Fitting an antibody to an acidic antitoxin surface

How does a protein grip a surface crowded with carboxylates? Acidic side chains are comfortable in water and costly to bury without a partner, and here they surround short stretches of nonpolar helix. The target is an alphaproteobacterial antitoxin Xre/MbcA/ParS-like toxin-binding domain-containing protein, possibly just one domain of it, and the binder is an antibody Fv.

Target: MTEEEITAILGPVDEILIAEINQTGATSEELAEAWAWLNADEALINEGRPHPSGRVGALVEILESIEPDPDA

Starting antibody: VH: QVQLVQSGGGVVQPGRSLKLSCLASGYIKTIRKLNWVKQRPGRGLEWIGRIDLKKKTIHYNQDFKDRFTISRDKSKNTLYLQMNSLRPEDTAVYYCARELADFFQDWGQGTLVTVSS VL: DIQMTQSPSTLSASVGDRVTITCKASENIYDDLSWYQQKPGKAPKLLIYGADDLQTGVPSRFSGSGSGTDFTLTISSLQPDDFATYYCGQSDDSSSTFGQGTKVEVK

Folding the sequences together gives this model.
């Protein structure tokens, strides 16, 4: 994916995150699905499983690892 | 893009202790789960334990729980395995591995531990 | 803990053969299965995750299939570089387990 494709989904991100995302080999659809998992409880309800899998699961964890935790 | 470099192995007598190190480098911001894995000569892979840096939890294989301790030094980006009361059957190569989702994507080169009288 | 059972333990094959390795989980793991390749003196290398997703840089002759409890790794046309030991693995929140390994060796 290009930087523009990634920023269209995630908003501004640094070059290191772009490289990590692209190492997964993920499509823009998979990145958008991962973003949906982070932002909506619907992803958990829709599959009846505890977490996303495959490339989507990898992307979710990458994105979770860099999220600030202001309430922790 | 994550590199894991291991150290701390060697030959020790039974009953002694040894502390293994695993230095993480590269894109370390995305490292969340790190694991230790044992492989005896000519044998398969045996999971020892996992640290989850976001949940701040540590889980162990029950076979190792009473003798092995996993810890981390945040300032050095280093994972440790403290091995106590070593036995001849602990002779193995020990790997650290970075876990993404539910699979081990990045592996250290392995550290040989030999427990011999 | 979830037990992972691989078969066969050893497989003799020739270059060009279609190779099939199976892995069975003791309970439902959905598609949360990974496959690893290991050569002597080397660390394991991830081949497949999510049962059927190929890791970047892994040749397309490798494929995975299955869900639930029964999984398969297939090498469509064995190459000299593919003689190695293969492991399946699974992780949940509290533990990880590997199959006992399958050695693919020259016939």
């Amino acid at each position: 994916m290009t930087e523009e494709e990634i920023t269209a989904i995630l908003g501004p991100v640094d070059e290191i995150l772009i490289a990590e995302i692209n190492q997964t080999g993920a499509t823009s659809e998979e990145l958008a699905e991962a973003w949906a998992w982070l932002n909506a409880d619907e992803a958990l309800i829709n599959e009846g499983r505890p977490h996303p899998s495959g490339r989507v699961g990898a992307l979710v964890e990458i994105l979770e690892s860099i999220e600030p935790d202001p309430d922790a | 893009q994550v590199q894991l470099v291991q150290s701390g192995g060697g030959v020790v007598q039974p009953g002694r202790s040894l502390k293994l190190s695993c230095l993480a480098s590269g894109y370390i911001k995305t490292i969340r789960k790190l694991n230790w894995v044992k492989q005896r000569p000519g044998r398969g892979l045996e999971w020892i334990g996992r640290i989850d840096l976001k949940k701040k939890t540590i889980h162990y294989n029950q076979d190792f729980k009473d003798r092995f301790t996993i810890s981390r030094d945040k300032s050095k980006n280093t994972l440790y395995l403290q091995m106590n009361s070593l036995r001849p059957e602990d002779t193995a190569v020990y790997y650290c591995a970075r876990e993404l989702a539910d699979f081990f994507q990045d592996w250290g080169q392995g550290t040989l531990v030999t427990v011999s009288s | 803990d979830i037990q992972m059972t691989q078969s066969p333990s050893t497989l003799s094959a020739s270059v060009g053969d279609r190779v099939t390795i199976t892995c069975k989980a003791s309970e439902n793991i959905y598609d949360d299965l990974s496959w690893y390749q290991q050569k002597p003196g080397k660390a394991p290398k991830l081949l497949i995750y999510g049962a059927d997703d190929l890791q970047t840089g892994v040749p397309s002759r490798f494929s995975g299939s299955g869900s639930g409890t029964d999984f398969t790794l297939t090498i469509s046309s064995l190459q000299p570089d593919d003689f190695a030991t293969y492991y399946c693995g699974q992780s949940d929140d509290s533990s990880s387990t590997f199959g006992q390994g399958t050695k693919v060796e020259v016939k």

Every structure and binding outcome here is computed, and none is measured. Residues are numbered sequentially along each chain. Each step alters the template, meaning the best design so far, and is compared with it.

1. What does heavy-chain Lys33Gly do in CDR-H1? The starting antibody has no reliable pose, so the lysine has no known partners. Predicted affinity is lower, and the pose stays unresolved. Removing a positive charge may be costly against an acidic target, though no contacts confirm this.

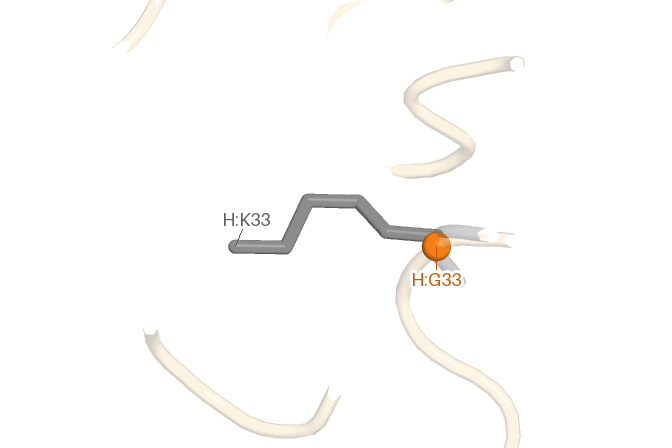
Heavy-chain Lys33Gly, with the old binder laid onto the new pose and no target residue near enough to draw; close-ups show old side chains in gray, new ones in orange and target residues in blue. The close-ups each come from a single predicted structure, whose polar contacts are dashed; the discussion ignores those that don't recur across predictions.

2. What about heavy-chain Tyr27Arg with Lys29Tyr? Neither original residue can be placed against the target. Computed binding goes down. The pair exchanges the positions of an aromatic ring and a positive charge in CDR-H1, but without a pose neither change can be blamed.

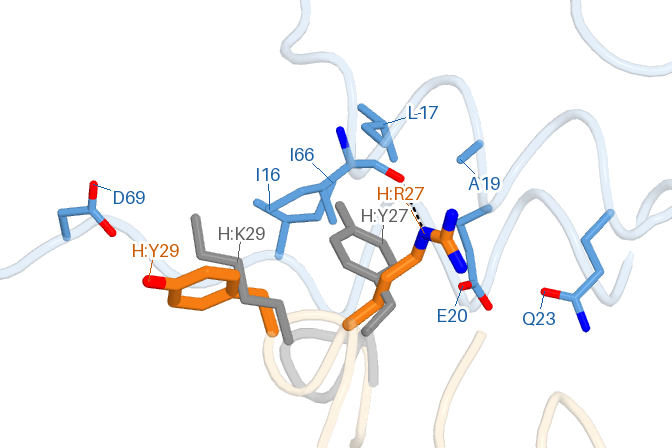
Heavy-chain Tyr27Arg and Lys29Tyr, with target Ile16, Leu17, Glu20 and Ile66.

3. How does light-chain Tyr30Ser fare in CDR-L1? This tyrosine's contacts are also unknown. The result is a predicted loss, again with no dependable pose. Serine keeps a hydroxyl but gives up the ring, which may have offered useful packing surface.

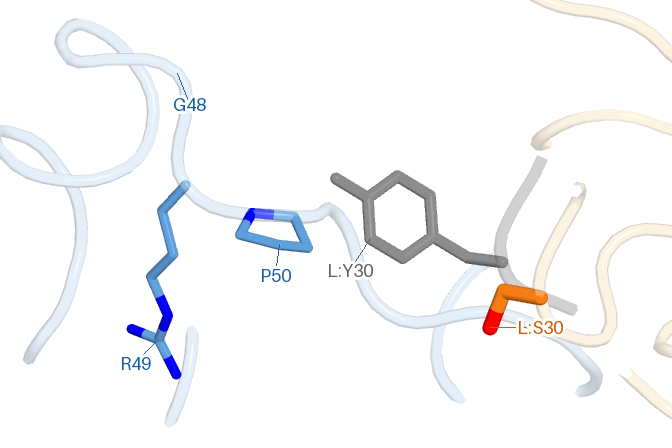
Light-chain Tyr30Ser, with target Gly48, Arg49 and Pro50.

4. Does the framework hydroxyl removed by light-chain Tyr49Phe matter? The tyrosine has no established contacts. Predicted affinity increases, and the variant becomes the template. A credible pose appears, with the phenylalanine against target Gly54 and Arg55. Glycine leaves backbone exposed, and a plain ring can probably lie there without burying a polar group.

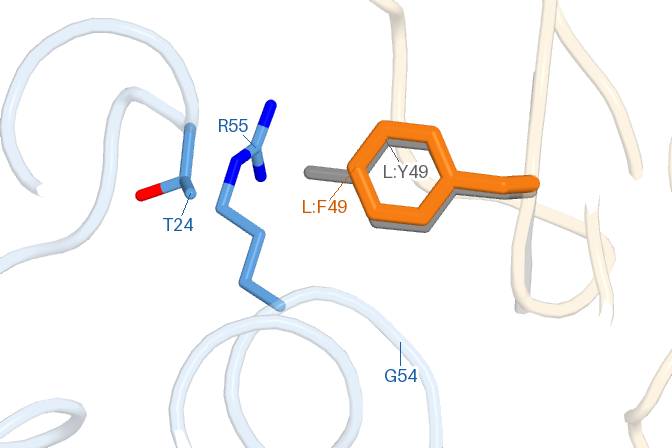
Light-chain Tyr49Phe, with target Thr24, Gly54 and Arg55.

5. What follows from heavy-chain Arg32Asn? The arginine rests on target Glu61 and forms a salt bridge with Glu64. Computed binding is about the same, so the template stands. Asparagine packs against target Ser65 instead, while heavy-chain Thr30 loses its backbone hydrogen bond to that serine. The salt bridge seems dispensable, perhaps because water competes for it.

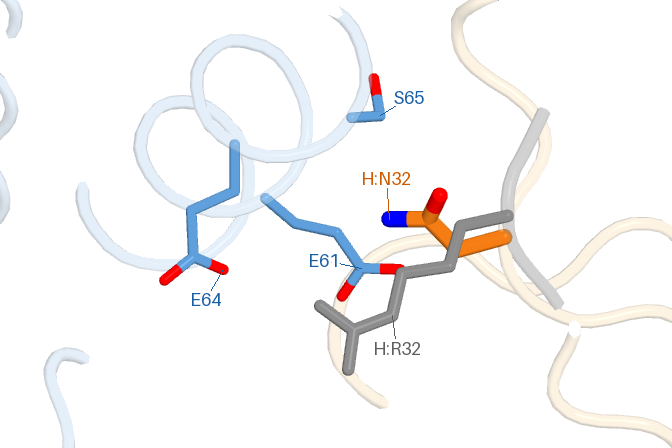
Heavy-chain Arg32Asn, with target Glu61, Glu64 and Ser65.

6. What happens with heavy-chain Thr30His? Threonine packs against and hydrogen-bonds to target Glu20, and its backbone bonds to target Ser65. Predicted affinity holds roughly level, and the change is not kept. Histidine preserves the Glu20 contacts, which may be what counts, although the Ser65 bond goes, as does a salt bridge from heavy-chain Lys56 to target Asp69.

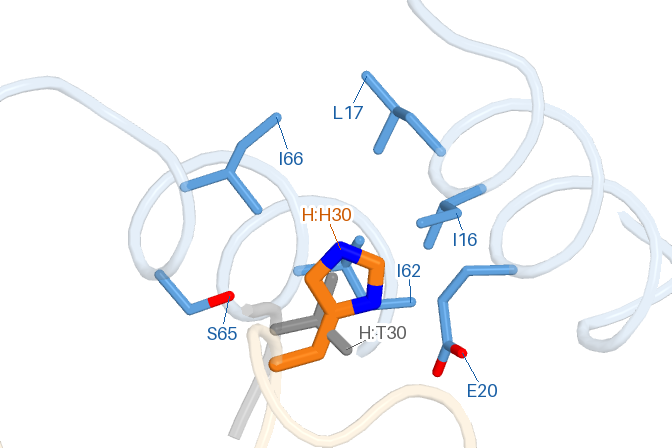
Heavy-chain Thr30His, with target Glu20, Ile62 and Ser65.

7. How do heavy-chain Ala101Val and light-chain Asp53Arg act together? The alanine, in CDR-H3, hydrogen-bonds through its backbone to target Glu61. The aspartate, in CDR-L2, packs on target Arg55, pairs with its charge and bonds to its backbone. Predicted affinity is far lower, and the pose dissolves. Branched valine may crowd the helix, or the new arginine may repel Arg55.

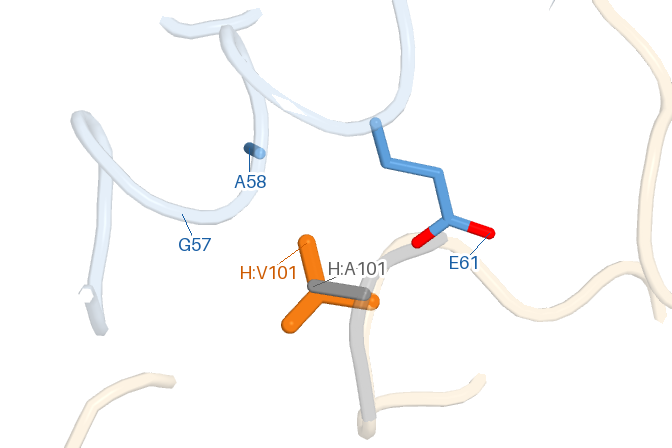
Heavy-chain Ala101Val, with target Gly57, Ala58 and Glu61.

8. And heavy-chain Ala101Asp with light-chain Asp53Asn? The same contacts with target Glu61 and Arg55 are in play. Computed binding goes down sharply, leaving no reliable pose. An aspartate beside Glu61 would bring like charges together, while asparagine cannot form the salt bridge to Arg55. The two effects cannot be separated.

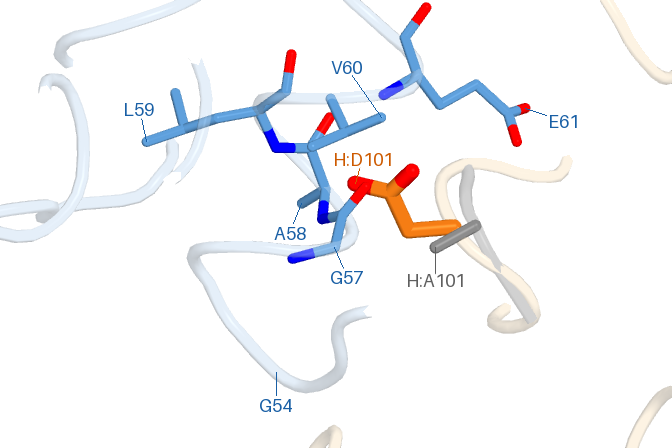
Heavy-chain Ala101Asp laid onto the earlier pose, with target Gly57, Ala58 and Glu61.

9. What comes of heavy-chain Tyr27Asp plus light-chain Tyr30Lys? The first tyrosine lies against target Ile16, Ala19 and Glu20, and the second against target Pro50. There is a large predicted loss, and the antibody can no longer be placed. Both changes put charges where rings met nonpolar surface, and the aspartate may also repel Glu20.

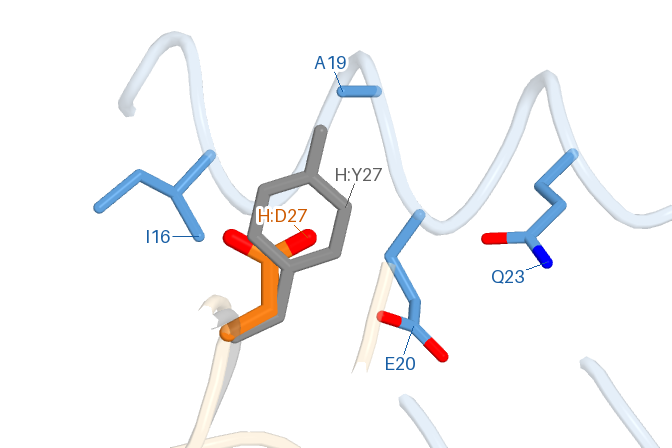
Heavy-chain Tyr27Asp laid onto the earlier pose, with target Ile16, Ala19 and Glu20.

10. What is the effect of heavy-chain Thr30Ser with Glu99Leu? Threonine contacts target Glu20 and Ser65, while the CDR-H3 glutamate only grazes target Glu61. Predicted affinity is higher, and both changes enter the template. Serine keeps the Glu20 contacts but not the Ser65 bond, and leucine still just brushes Glu61. Heavy-chain Gln1 reaches target Gln23, and light-chain Asp53 loses its bond to the backbone of target Arg55. Relief of acid-to-acid repulsion is plausible, but neither change is tested alone.

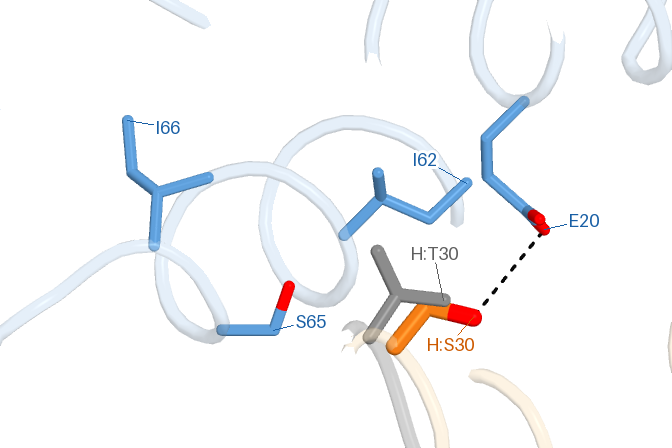
Heavy-chain Thr30Ser, with target Glu20, Ile62 and Ser65.

11. What does heavy-chain Lys29Tyr do by itself? The lysine makes only glancing contact with target Asp14 and Ser65. Computed binding goes up, so the tyrosine is carried forward. It hydrogen-bonds to target Asp14 and packs against Asp14, Ile16, Leu17, Glu20, Ser65 and Ile66, with backbone bonds to Glu20 and Ser65. Nearby, heavy-chain Tyr27 shifts from target Ile16 to Gln23, and heavy-chain Arg98 loses a salt bridge to target Glu20. The ring probably fills a nonpolar patch between helices, suggesting that step 2's loss came from Tyr27Arg or the different template.

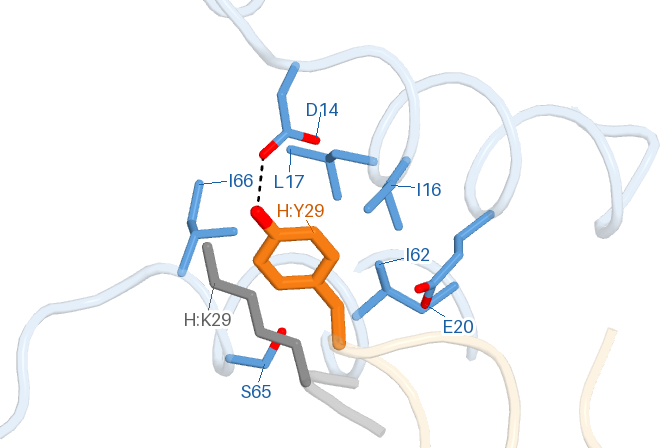
Heavy-chain Lys29Tyr, with target Asp14, Ile16, Leu17, Glu20, Ser65 and Ile66.

12. How does the target receive light-chain Tyr30Arg and Gly50Lys? The tyrosine packs on target Pro50 and His51, and the CDR-L2 glycine skims target Gly54. Predicted affinity decreases steeply. Arginine hardly reaches the ring's former partners, and although lysine packs on Gly54, light-chain Asp31 loses its hydrogen bond to target Ser53. Heavy-chain Leu100 also leaves target Glu61. Lost ring packing, added bulk or both may unsettle the fit.

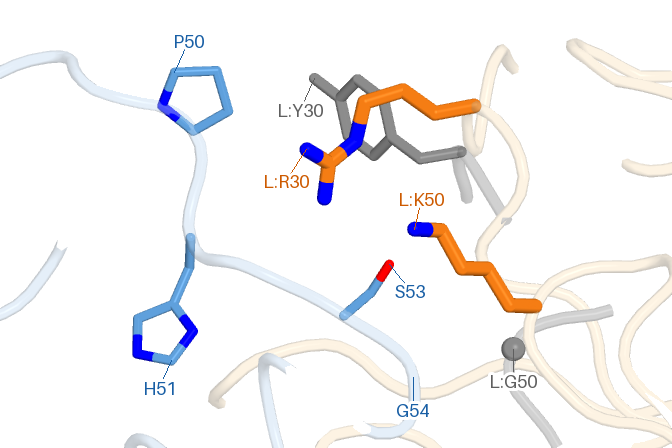
Light-chain Tyr30Arg and Gly50Lys, with target Pro50, His51, Ser53 and Gly54.

13. What difference does heavy-chain Ala101Ser make? Alanine now sits against target Gly57, its backbone bonded to target Glu61. Computed binding is essentially unchanged, and the template keeps alanine. Serine makes the same contacts, so a small, neutral side chain appears sufficient.

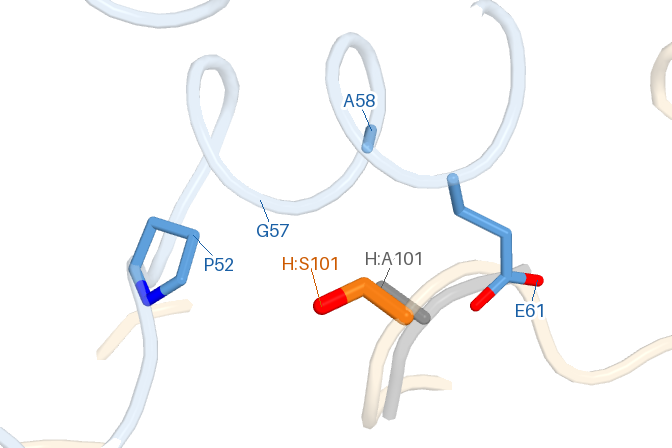
Heavy-chain Ala101Ser, with target Gly57, Ala58 and Glu61.

14. What about heavy-chain Phe103Leu alongside light-chain Tyr30Trp? The CDR-H3 phenylalanine covers target Ala58, and the tyrosine meets target Pro50 and His51. This pair brings a predicted loss. Leucine finds no lasting contact, tryptophan merely brushes target Gly48, and the bond from light-chain Asp31 to target Ser53 disappears. Both replacements can pack in principle, so shape probably matters at one or both positions.

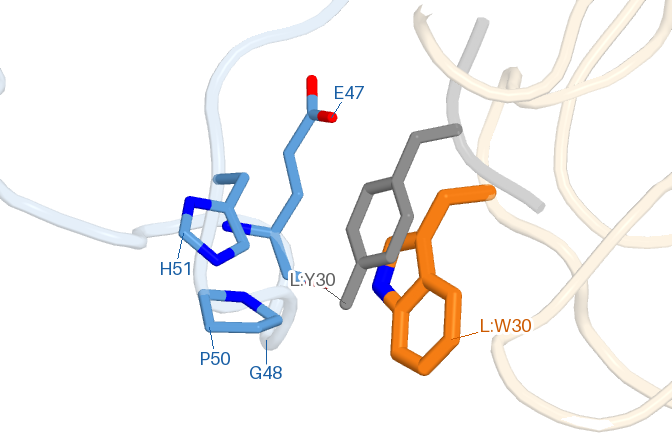
Light-chain Tyr30Trp, with target Gly48, Pro50 and His51.

15. Where do heavy-chain Ser30Thr and Ala101Asp lead? Serine bonds to target Glu20 through side chain and backbone, and alanine contacts target Gly57 and Glu61. Predicted affinity is much lower, with no trustworthy pose. Earlier templates accommodated threonine, so suspicion falls on the aspartate beside Glu61, a change shared with step 8.

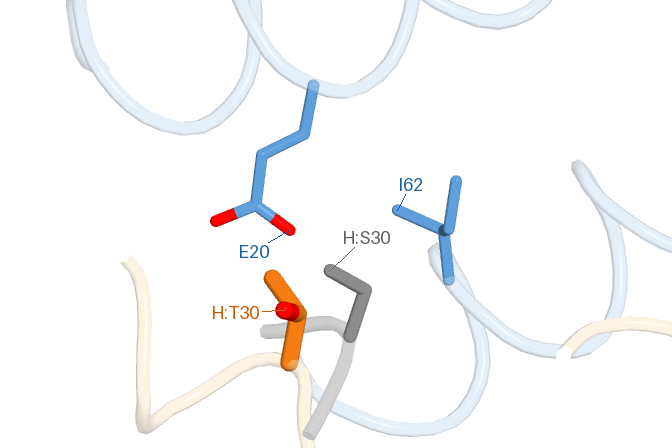
Heavy-chain Ser30Thr laid onto the earlier pose, with target Glu20 and Ile62.

16. What results from heavy-chain Leu100Tyr with light-chain Phe49Gly? The CDR-H3 leucine packs on target Ala58 and Glu61, and the phenylalanine on target Gly54 and Arg55. Computed binding goes down heavily, and the pose is lost. Tyrosine may fit poorly against the helix, while glycine removes the ring introduced in step 4. Either could be responsible.

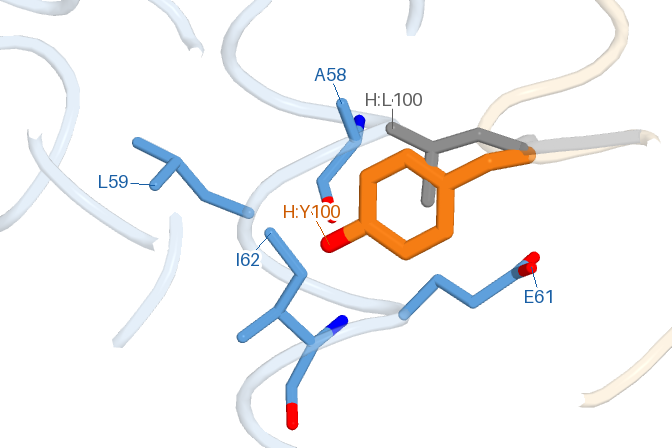
Heavy-chain Leu100Tyr laid onto the earlier pose, with target Ala58, Glu61 and Ile62.

17. And heavy-chain Leu100His with light-chain Thr56Ser? Leucine lies on target Ala58 and Glu61, whereas the CDR-L2 threonine scarcely meets target Gln23. The predicted loss is large, and no clear pose remains. Because the threonine change is conservative and peripheral, the likelier cause is a polar ring replacing leucine, which would also fit step 16.

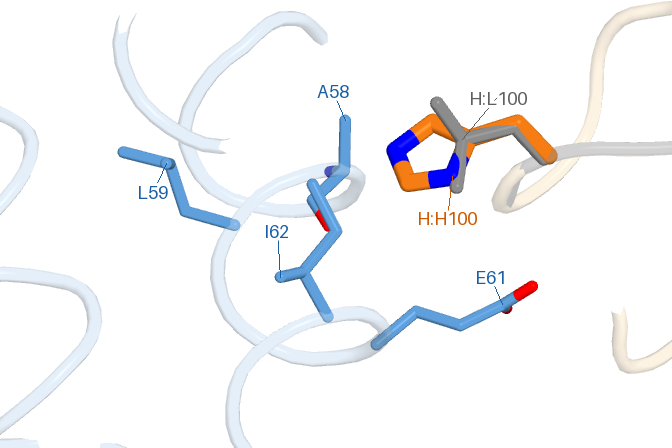
Heavy-chain Leu100His laid onto the earlier pose, with target Ala58, Glu61 and Ile62.

18. What do heavy-chain Asp102Thr and light-chain Asp53Val do? The first aspartate, in CDR-H3, has no persistent contact, and the second forms a salt bridge with target Arg55. The pair gives a predicted gain and becomes the template. Threonine stays out of contact, while valine packs on Arg55. Heavy-chain Ile28 and Ser30 gain packing on target Glu20 and Ile62 respectively, and heavy-chain Tyr27 releases target Glu20 and Gln23. Shedding negative charge may help, though the credit cannot be divided. The dispensable salt bridge also points toward Ala101 as the trouble spot in step 8.

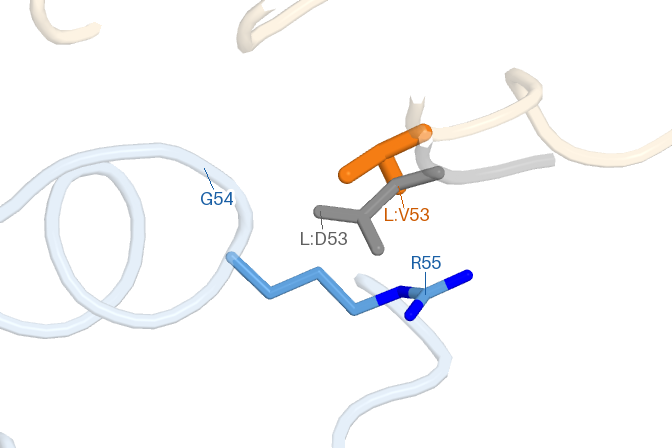
Light-chain Asp53Val, with target Gly54 and Arg55.

The best design overall comes from step 18 and carries heavy-chain Lys29Tyr, Thr30Ser, Glu99Leu and Asp102Thr, plus light-chain Tyr49Phe and Asp53Val. Its predicted affinity is far higher than the starting antibody's, although confidence in the modelled interface is only moderate.

Final antibody: VH: QVQLVQSGGGVVQPGRSLKLSCLASGYIYSIRKLNWVKQRPGRGLEWIGRIDLKKKTIHYNQDFKDRFTISRDKSKNTLYLQMNSLRPEDTAVYYCARLLATFFQDWGQGTLVTVSS VL: DIQMTQSPSTLSASVGDRVTITCKASENIYDDLSWYQQKPGKAPKLLIFGADVLQTGVPSRFSGSGSGTDFTLTISSLQPDDFATYYCGQSDDSSSTFGQGTKVEVK

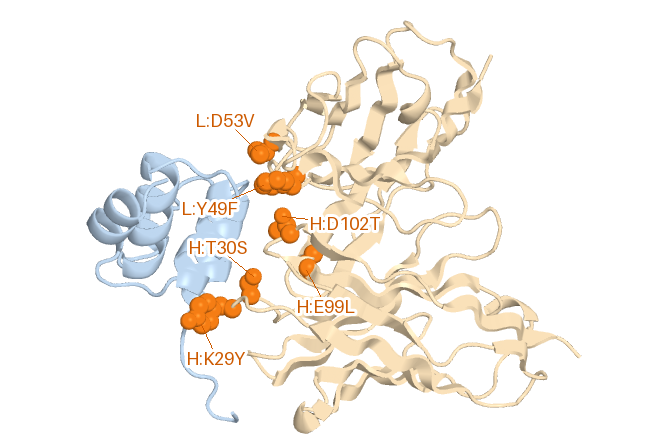
The final complex, with the target pale blue, the antibody pale orange and side chains that differ from the start as orange spheres.

The predictions favor close packing on this target's nonpolar patches, supported by hydrogen bonds. Heavy-chain position 29 suits a tyrosine that covers target Ile16, Leu17 and Ile66 and bonds to Asp14, while position 30 suits a polar partner for target Glu20. Along target Gly57 to Glu61, the preferred heavy-chain residues are leucine at 100, alanine or serine at 101 and phenylalanine at 103. Light-chain Phe49 suits target Gly54 and Arg55, and light-chain Tyr30 is worth keeping against target Pro50.

Heavy-chain Arg32, Lys33 and Lys56 pair with target Glu64, Glu61 and Asp69 respectively, although Arg32 appears replaceable. The models argue against acidic residues near target Glu61 or Glu20, polar rings at heavy-chain 100, and charges in place of rings that pack, with the caution that these warnings rest on paired changes.